# Design review: an 84-residue minibinder against an HNH endonuclease from Bacteroidota

The surface covered here is a greasy patch with charged edges, formed by a loop near the start of the target and a helix near its end. The target is an HNH endonuclease from Bacteroidota, possibly one domain of it; enzymes of this family cut nucleic acids. Structures and outcomes alike are computed, not measured: each change in binding reflects how a structure prediction model scores that variant's interface.

Target sequence: MRKGISAKLKQQIALRANFRCEYCLLPDKVSFYNFHIDHIRSLKHGGSSEVDNLAYCCPDCNHFKGTDIGSYTIDDELVRFFNPRIELWKDNFEIINGLILSKTDIAKVTEQIFKFNDVDRVIFRIELIKLGLY

Starting binder: MKTAKDVLEMIKNPPKGGKLLFLLALVMAEQNEVDEEIIDEAIDTVILQEGGDPNDPKLKERFREVVLYFIEQSLKEKERKENQ

Backbone model:
């Protein structure tokens, strides 16, 4: 039972997320690979498998996040990543021409570690916006 | 549109195969030409290049679903612009 997240629970999490990555807002319909159920606080760092610690996550965000739970600002201050269960996306990020701009230190360390604004990701979001898909 | 700096970054970091499949879908929709044999060959090529098994029917079905979805959405957007 503890070894995995059930198919029913995955479906519940996907529906809660409106079928979008809860970090970068990418819709799952445009992804060639399955989205992941991310432990916001990773199991390595003592996170639970309860729904309050789970996020729907695209392959890129899942890959770059790994088991990390935060990072350092340019001023060497340790800051945790954005948590979609307790924070509003719009309070932390803004989308401008395919770029995901960060409004807070939490958003900034998240954006940088998750690589939201790698060139190929920005270009893809620009094209999705043109199609009304992002 | 892309700037010269953006193009330089793409040269340094070429798009992954999935992004190339997206571009293929846009070209096919723009030309009103959907060639399923080209789509299947492109999918096989990208899957193989990314270390997957192009003979895995679930993986091919997923890739085909996404490519056709992009074509469909691109055609709808093209028709919407031409009619409005």
């Amino acid at each position: 039972m503890r070894k995995g997240i059930s198919a029913k629970l995955k479906q519940q999490i996907a529906l809660r997320a409106n079928f979008r990555c809860e970090y970068c807002l990418l819709p799952d319909k445009v992804s060639f690979y399955n989205f992941h159920i991310d432990h916001i606080r990773s199991l390595k760092h003592g996170g639970s498998s309860e729904v309050d610690n789970l996020a729907y996550c695209c392959p890129d965000c899942n890959h770059f996040k790994g088991t990390d739970i935060g990072s350092y600002t340019i001023d060497d201050e340790l800051v945790r990543f954005f948590n979609p269960r307790i924070e509003l996306w719009k309070d932390n990020f803004e989308i401008i021409n395919g770029l995901i701009l960060s409004k807070t230190d939490i958003a900034k360390v998240t954006e940088q570690i998750f690589k939201f604004n790698d060139v190929d990701r920005v270009i893809f979001r620009i094209e999705l916006i043109k199609l009304g898909l992002y | 549109m892309k700037t010269a700096k953006d193009v330089l970054e793409m040269i340094k970091n070429p798009p992954k195969g999935g992004k190339l499949l997206f571009l293929l879908a846009l070209v096919m929709a723009e030309q009103n030409e959907v060639d399923e044999e080209i789509i299947d060959e492109a999918i096989d090529t990208v899957i193989l290049q990314e270390g997957g098994d192009p003979n895995d029917p679930k993986l091919k079905e997923r890739f085909r679903e996404v490519v056709l979805y992009f074509i469909e959405q691109s055609l709808k957007e093209k028709e919407r612009k031409e009619n409005q």

On the target, Phe32 and Tyr33 form the aromatic part of the loop, with Lys29 and Val30 beside them. The helix offers Phe124, Leu128 and Leu131, flanked by acidic Asp120 and Glu127 and basic Lys130; Leu133 follows it. The binder meets this surface mainly with helices 2 and 4, and Glu50 on helix 3 hydrogen-bonds to Tyr33. Below, "the baseline" is the best design so far, and a variant replaces it only when predicted to bind better.

1. The first variant combines S74Y and E77Q, both on binder helix 4. Ser74 only grazes target Leu131, while Glu77 rests against it. Introduced into the baseline, the pair produces a predicted loss in binding, so the baseline stays. Tyr74 hydrogen-bonds to Glu127 and lies against Glu127 and Leu131; the Gln77 side chain hydrogen-bonds to the backbone of Lys130. Binder Phe22 loses Leu131, but the contacts gained elsewhere leave the result largely unexplained.

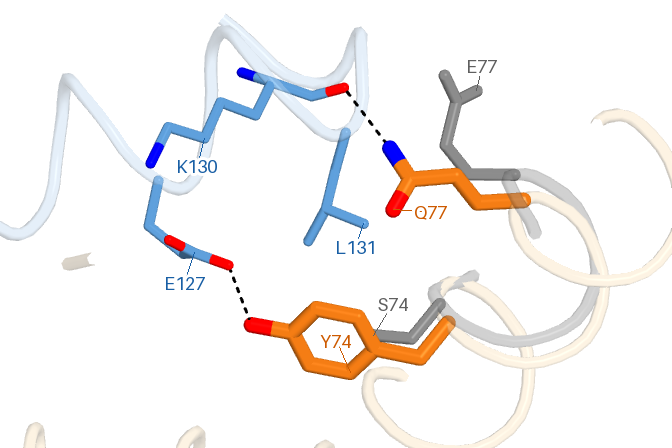
Close-up of S74Y and E77Q near target Glu127, Lys130 and Leu131, with the old side chains gray, the new ones orange and the target's residues blue. Dashes in these pictures mark polar contacts in a single prediction; the text follows the consensus of the predictions, so the two can differ.

2. The next variant carries E9Q on helix 1 and L26R on helix 2. Glu9 has no steady target contact, and Leu26 only brushes Glu127. As a variant of the baseline, this is a stronger predicted binder, and it becomes the new baseline. Arg26 forms a salt bridge with Glu127, while Gln9 merely skims Val119. Pairing opposite charges probably helps, though the two substitutions are not tested apart.

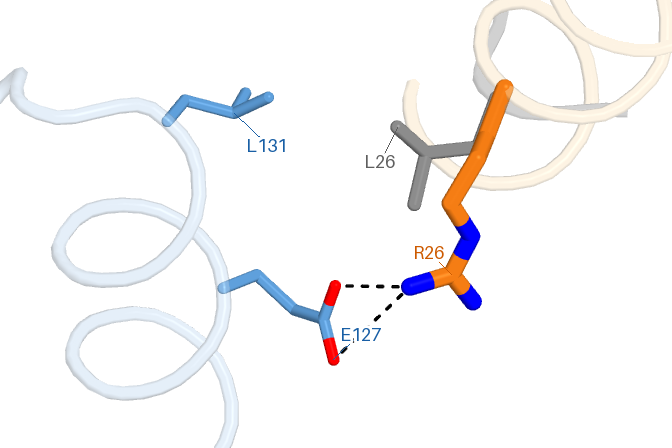
Close-up of L26R with target Glu127 and Leu131.

3. Three helix 4 substitutions come together: Y69I, F70M and S74V. Tyr69 covers Lys29, Val30 and Leu133; Phe70 grazes Leu128, and Ser74 grazes Leu131. Against the baseline, the variant loses heavily on predicted affinity and is set aside. Ile69 keeps Lys29 and Leu133 but not Val30, Met70 meets Phe32 and Phe124, and Val74 meets Leu131. Binder Val67 loses Phe32. The loss of two aromatic rings may be responsible, but the shares cannot be separated.

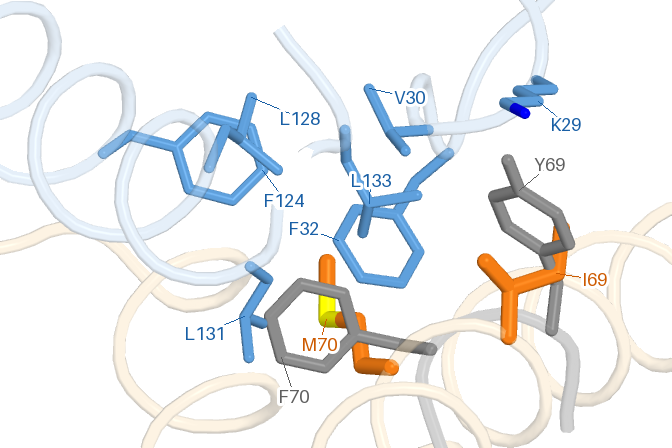
Close-up of Y69I and F70M among target Lys29, Val30, Phe32, Phe124, Leu128, Leu131 and Leu133.

4. Here K2L, in the loop before helix 1, joins F22Y on helix 2. Lys2 has no steady contact; Phe22 lies against Phe124. What is modeled is this pair, and it appears to leave predicted binding about unchanged, so the baseline stays. Leu2 reaches Ile123, and Tyr22 keeps Phe124 while adding Glu127. Tyrosine retains the aromatic ring, which may be why little changes.

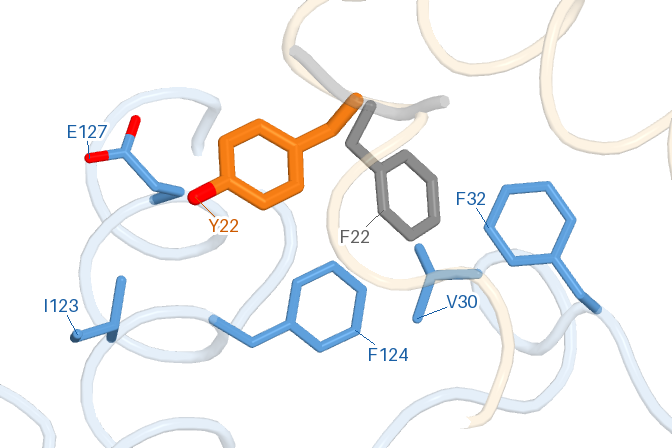
Close-up of F22Y with target Val30, Phe32, Ile123, Phe124 and Glu127.

5. This variant pairs G18K on helix 2 with E77Y on helix 4. Gly18 scarcely meets Phe32, and Glu77 rests on Leu131. Introduced into the baseline, the two produce a predicted gain in binding and are carried forward together. Lys18 now lies along Phe32, Tyr77 covers both Lys130 and Leu131, and Phe70 picks up Glu127. Larger side chains at both positions probably bury more of the target, though neither can claim the gain alone.

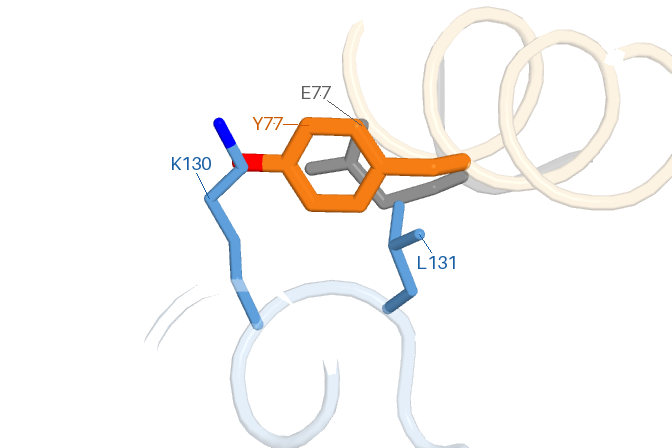
Close-up of E77Y beside target Lys130 and Leu131.

6. Next come K18L and F70W. Lys18 lies along Phe32, and Phe70 touches Phe124, Glu127 and Leu131. As a variant of the baseline, this is a far weaker predicted binder, and the baseline stays. Leu18 keeps Phe32; Trp70 gives up Glu127 but meets Val30, Phe124, Leu128 and Leu131. These contacts do not explain the drop. One possibility is that tryptophan is simply too bulky here.

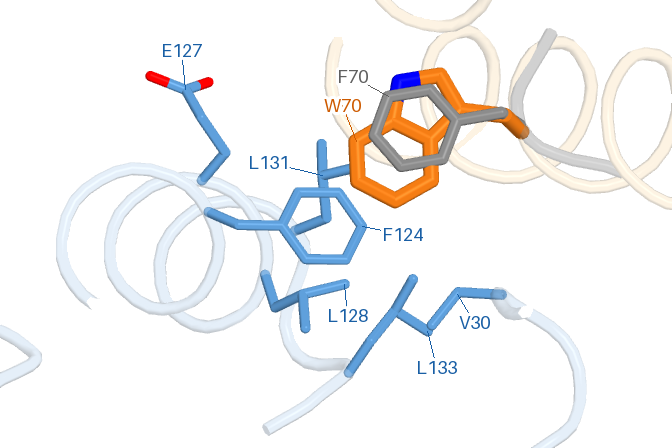
Close-up of F70W with target Val30, Phe124, Glu127, Leu128, Leu131 and Leu133.

7. E50S on helix 3 is combined with F63V on helix 4. Glu50 hydrogen-bonds to Tyr33 and lies against it, while Phe63 covers Phe32 and Tyr33. Against the baseline, the variant loses by a wide margin on predicted affinity and is dropped. Ser50 and Val63 both touch Phe32, but neither holds Tyr33. Binder Lys18, Phe22 and Val67 also leave Phe32. Losing two partners of Tyr33 at once is a plausible cause.

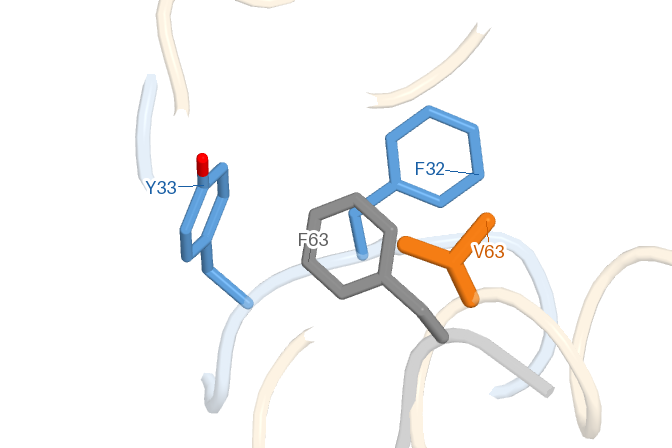
Close-up of F63V with target Phe32 and Tyr33.

8. K19D on helix 2 is joined by Y69L and S74N on helix 4. Lys19 forms a salt bridge with Asp120, Tyr69 spans Lys29, Val30 and Leu133, and Ser74 grazes Leu131. What is modeled is all three, and they appear to impair predicted binding; the baseline stays. Asp19 has no steady contact, Leu69 keeps only Lys29, and Asn74 rests on Leu131. An acidic residue facing Asp120 is a likely part of the problem.

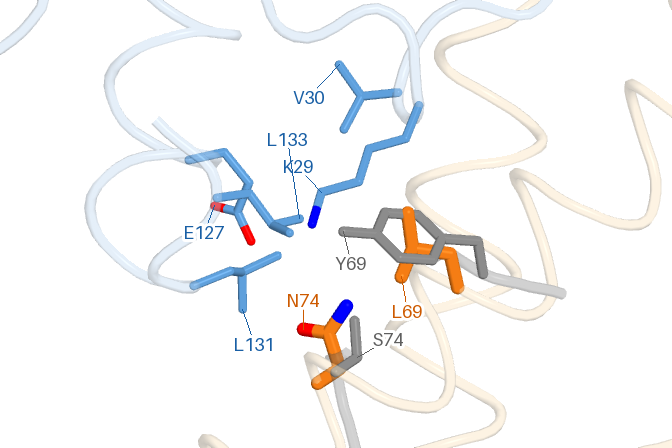
Close-up of Y69L and S74N with target Lys29, Val30, Glu127, Leu131 and Leu133.

9. The substitutions are E50I, L59F and F70Y. Glu50 hydrogen-bonds to Tyr33, Leu59 lies against the same tyrosine, and Phe70 touches Phe124, Glu127 and Leu131. Introduced into the baseline, they produce a large predicted loss in binding, and none is kept. Ile50 only skims Tyr33, Phe59 still covers it, and Tyr70 retains Leu131 alone. Isoleucine's side chain cannot hydrogen-bond, which may contribute, as may the contacts lost at position 70.

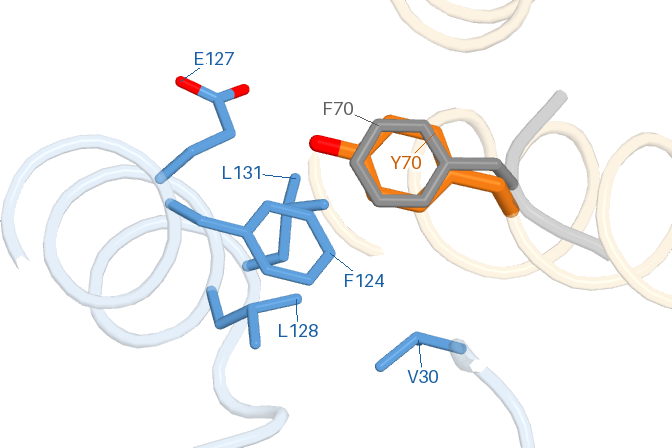
Close-up of F70Y with target Val30, Phe124, Glu127, Leu128 and Leu131.

10. P14G and N32D, both in binder loops, accompany S74Q on helix 4. Pro14 and Asn32 have no steady target contact; Ser74 grazes Leu131. As a variant of the baseline, this is a stronger predicted binder and becomes the new baseline. Gln74 hydrogen-bonds to Glu127 and rests on Leu131, while the loop residues still touch nothing. A longer polar side chain plausibly suits this spot, although the loop changes cannot be ruled out as contributors.

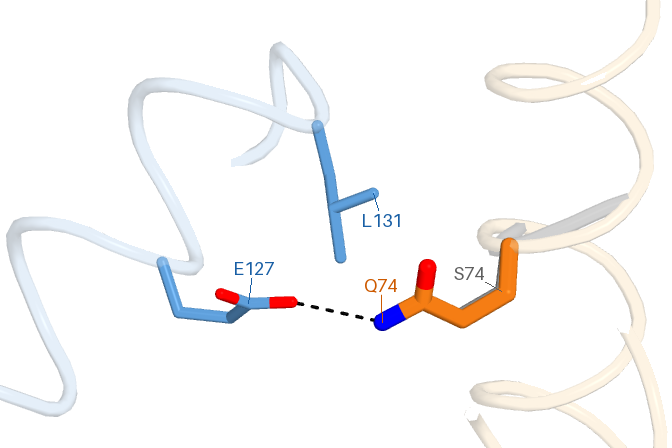
Close-up of S74Q with target Glu127 and Leu131.

11. K18A and F22L on helix 2 are modeled with F63V on helix 4. Lys18 lies along Phe32, Phe22 touches Phe32 and Phe124, and Phe63 covers Phe32 and Tyr33. Against the baseline, the variant loses heavily on predicted affinity, and the baseline stays. Ala18 barely reaches Phe32, Leu22 keeps both phenylalanines, and Val63 again lacks Tyr33. All three side chains shrink, so reduced coverage of the aromatic patch is the likely theme.

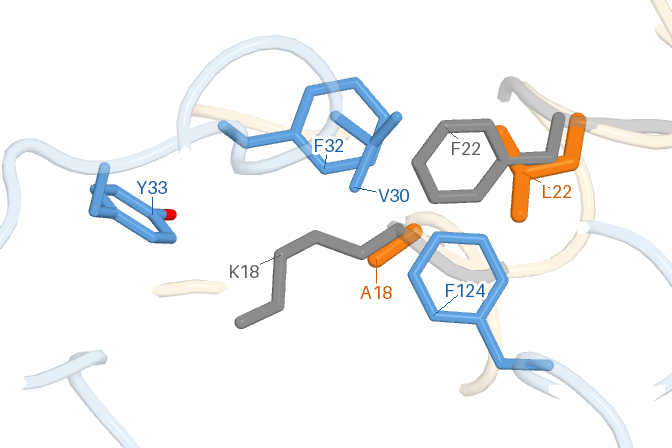
Close-up of F22L and K18A with target Val30, Phe32, Tyr33 and Phe124.

12. L59F, R62A and Y77D all fall on helix 4. Leu59 covers Tyr33, the Arg62 side chain hydrogen-bonds to the backbone of Asp28 and Ser31, and Tyr77 lies against Lys130 and Leu131. What is modeled is the trio, and it appears to impair predicted binding severely; the baseline stays. The model settles on no reliable placement, so new contacts cannot be read. Alanine's side chain cannot replace arginine's hydrogen bonds, one probable factor among three.

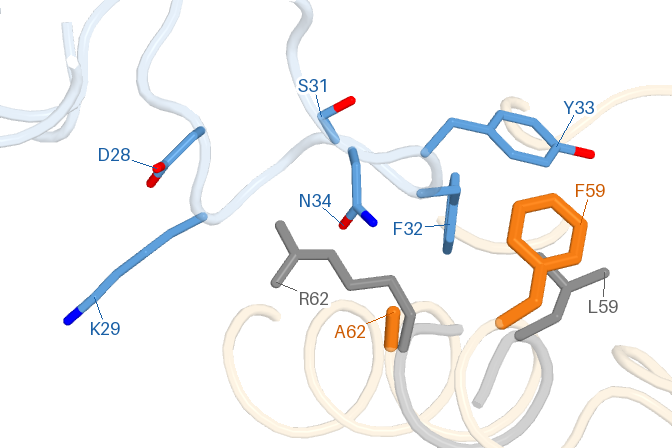
Close-up of R62A and L59F, laid onto the earlier design's pose, with target Asp28, Lys29, Ser31, Phe32, Tyr33 and Asn34.

13. This variant has V66Q and Q73V. Val66 sits against Val30 and Phe32, and Gln73 against Leu133. Introduced into the baseline, the pair produces a large predicted loss in binding and is rejected. Gln66 hydrogen-bonds to the backbone of Lys29 and still touches Val30 and Phe32; Val73 meets Leu131 and Leu133. Yet binder Phe22 and Val67 both leave Phe32. A polar side chain may fit poorly in this greasy area.

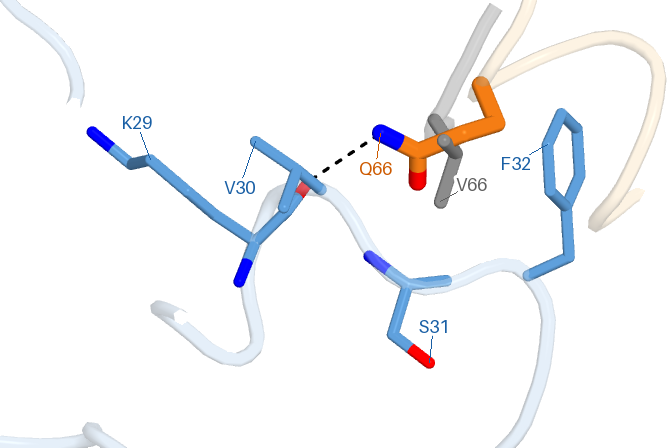
Close-up of V66Q with target Lys29, Val30, Ser31 and Phe32.

14. F22Y returns, now with F63L. Phe22 touches Phe32 and Phe124; Phe63 covers Phe32 and Tyr33. As a variant of the baseline, this is a far weaker predicted binder, and the baseline stays. Tyr22 keeps both contacts and hydrogen-bonds to the backbone of Val30, but Leu63 holds only Phe32, and Leu59 loses Tyr33. Since F22Y was roughly neutral beside K2L in an earlier baseline, suspicion falls on the lost ring at position 63.

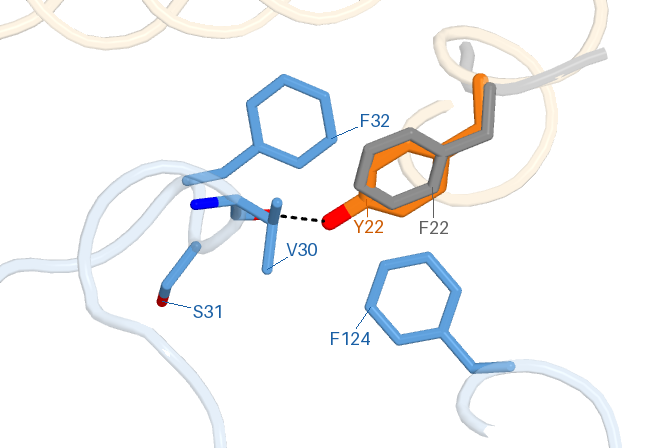
Close-up of F22Y with target Val30, Ser31, Phe32 and Phe124.

15. R26I is paired with Y77F. Arg26 forms a salt bridge with Glu127 but also sits near Lys130, a like charge; Tyr77 covers Lys130 and Leu131. Against the baseline, the variant roughly ties on predicted affinity, so the baseline stays. Ile26 only grazes Glu127, while Phe77 keeps both of tyrosine's contacts. Repulsion from Lys130 may offset much of what the salt bridge offers.

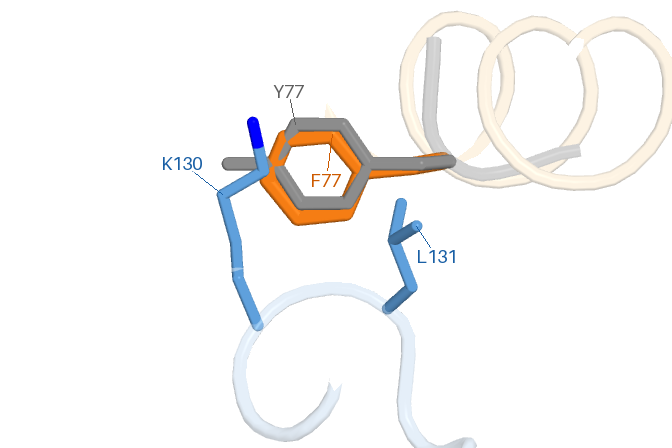
Close-up of Y77F with target Lys130 and Leu131.

16. F63V appears again, with R80L near the end of helix 4. Phe63 covers Phe32 and Tyr33, and Arg80 grazes Lys130 and Leu131. What is modeled is this pair, and it appears to impair predicted binding; the baseline stays. Val63 keeps Phe32 but not Tyr33, and Leu80 has no steady contact. The smaller, non-aromatic residue at 63 is the likelier cause, since Arg80 had little contact to lose.

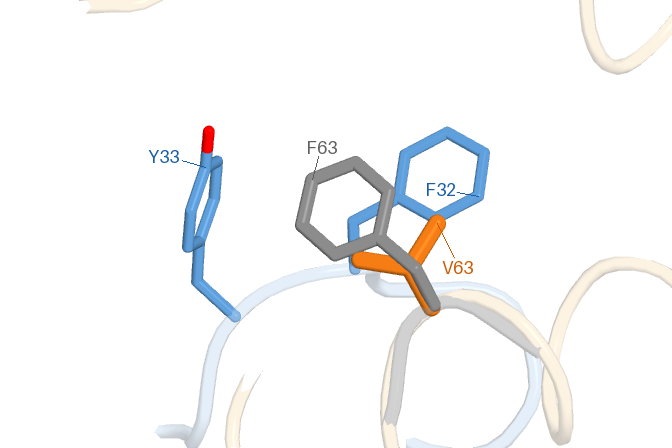
Close-up of F63V with target Phe32 and Tyr33.

17. K19L, R26W and R62Q replace three basic residues. Lys19 pairs with Asp120, Arg26 with Glu127, and the Arg62 side chain hydrogen-bonds to the backbone of Asp28 and Ser31. Introduced into the baseline, they produce a large predicted loss in binding, and the baseline stays. Leu19 skims Asp120 and Trp26 finds no steady contact. Gln62 keeps the Ser31 bond and adds one to Asn34, but loses Asp28. Losing two salt bridges together probably hurts.

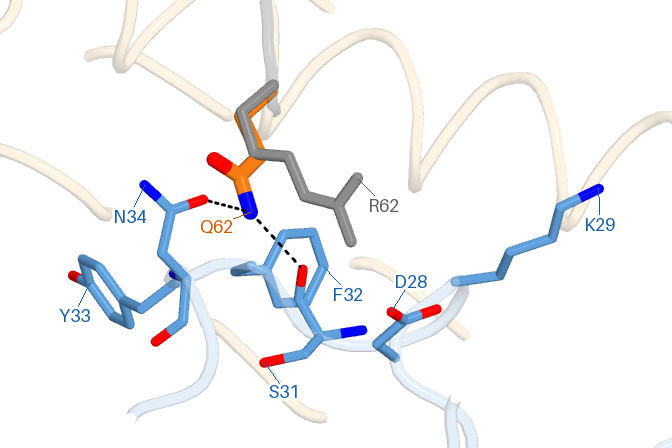
Close-up of R62Q with target Asp28, Lys29, Ser31, Phe32, Tyr33 and Asn34.

The best design overall is the baseline set by the tenth variant. It carries E9Q, P14G, G18K, L26R, N32D, S74Q and E77Y, and is predicted to bind far better than the starting design.

Final binder: MKTAKDVLQMIKNGPKGKKLLFLLARVMAEQDEVDEEIIDEAIDTVILQEGGDPNDPKLKERFREVVLYFIEQQLKYKERKENQ

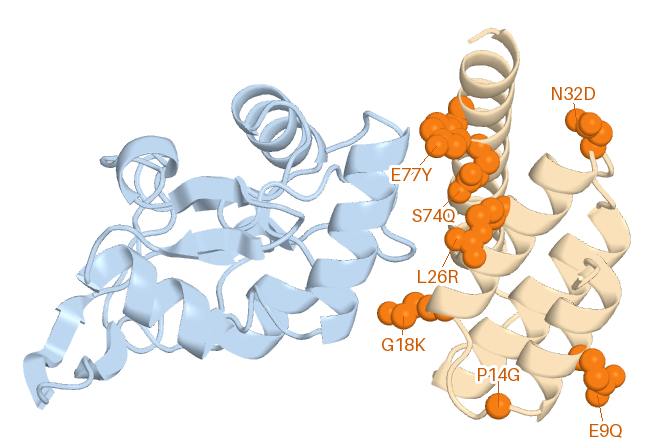
The whole final complex, with the target pale blue, the binder pale orange and the side chains that differ from the start shown as orange spheres.

**What this target wants from a binder.** The predictions favor an aromatic core with charges matched at its edges. Position 63 wants phenylalanine, spanning Phe32 and Tyr33: every variant with valine or leucine there loses Tyr33 and scores worse, though always with other changes present. Position 70 also favors phenylalanine, as variants with methionine, tryptophan or tyrosine all fall far behind. Tyrosine suits 69 better than isoleucine or leucine appear to, and position 22 tolerates tyrosine at least once.

Around that core, Glu50 should keep its hydrogen bond to Tyr33, Arg62 its hold on the loop backbone, and Lys19 its pairing with Asp120. Position 77 favors a ring, tyrosine or phenylalanine, over glutamine or aspartate. Glutamine is the best residue seen at 74, and lysine at 18. Arginine at 26 arrives with a gain, but isoleucine nearly matches it in company with Y77F, so that salt bridge looks useful rather than essential.

What to avoid is trimming the aromatic residues, placing acid opposite Asp120, or putting a polar side chain at 66. Added contacts alone are a poor guide, since several variants gain them and still lose. Because substitutions were nearly always combined, these remain preferences to test singly.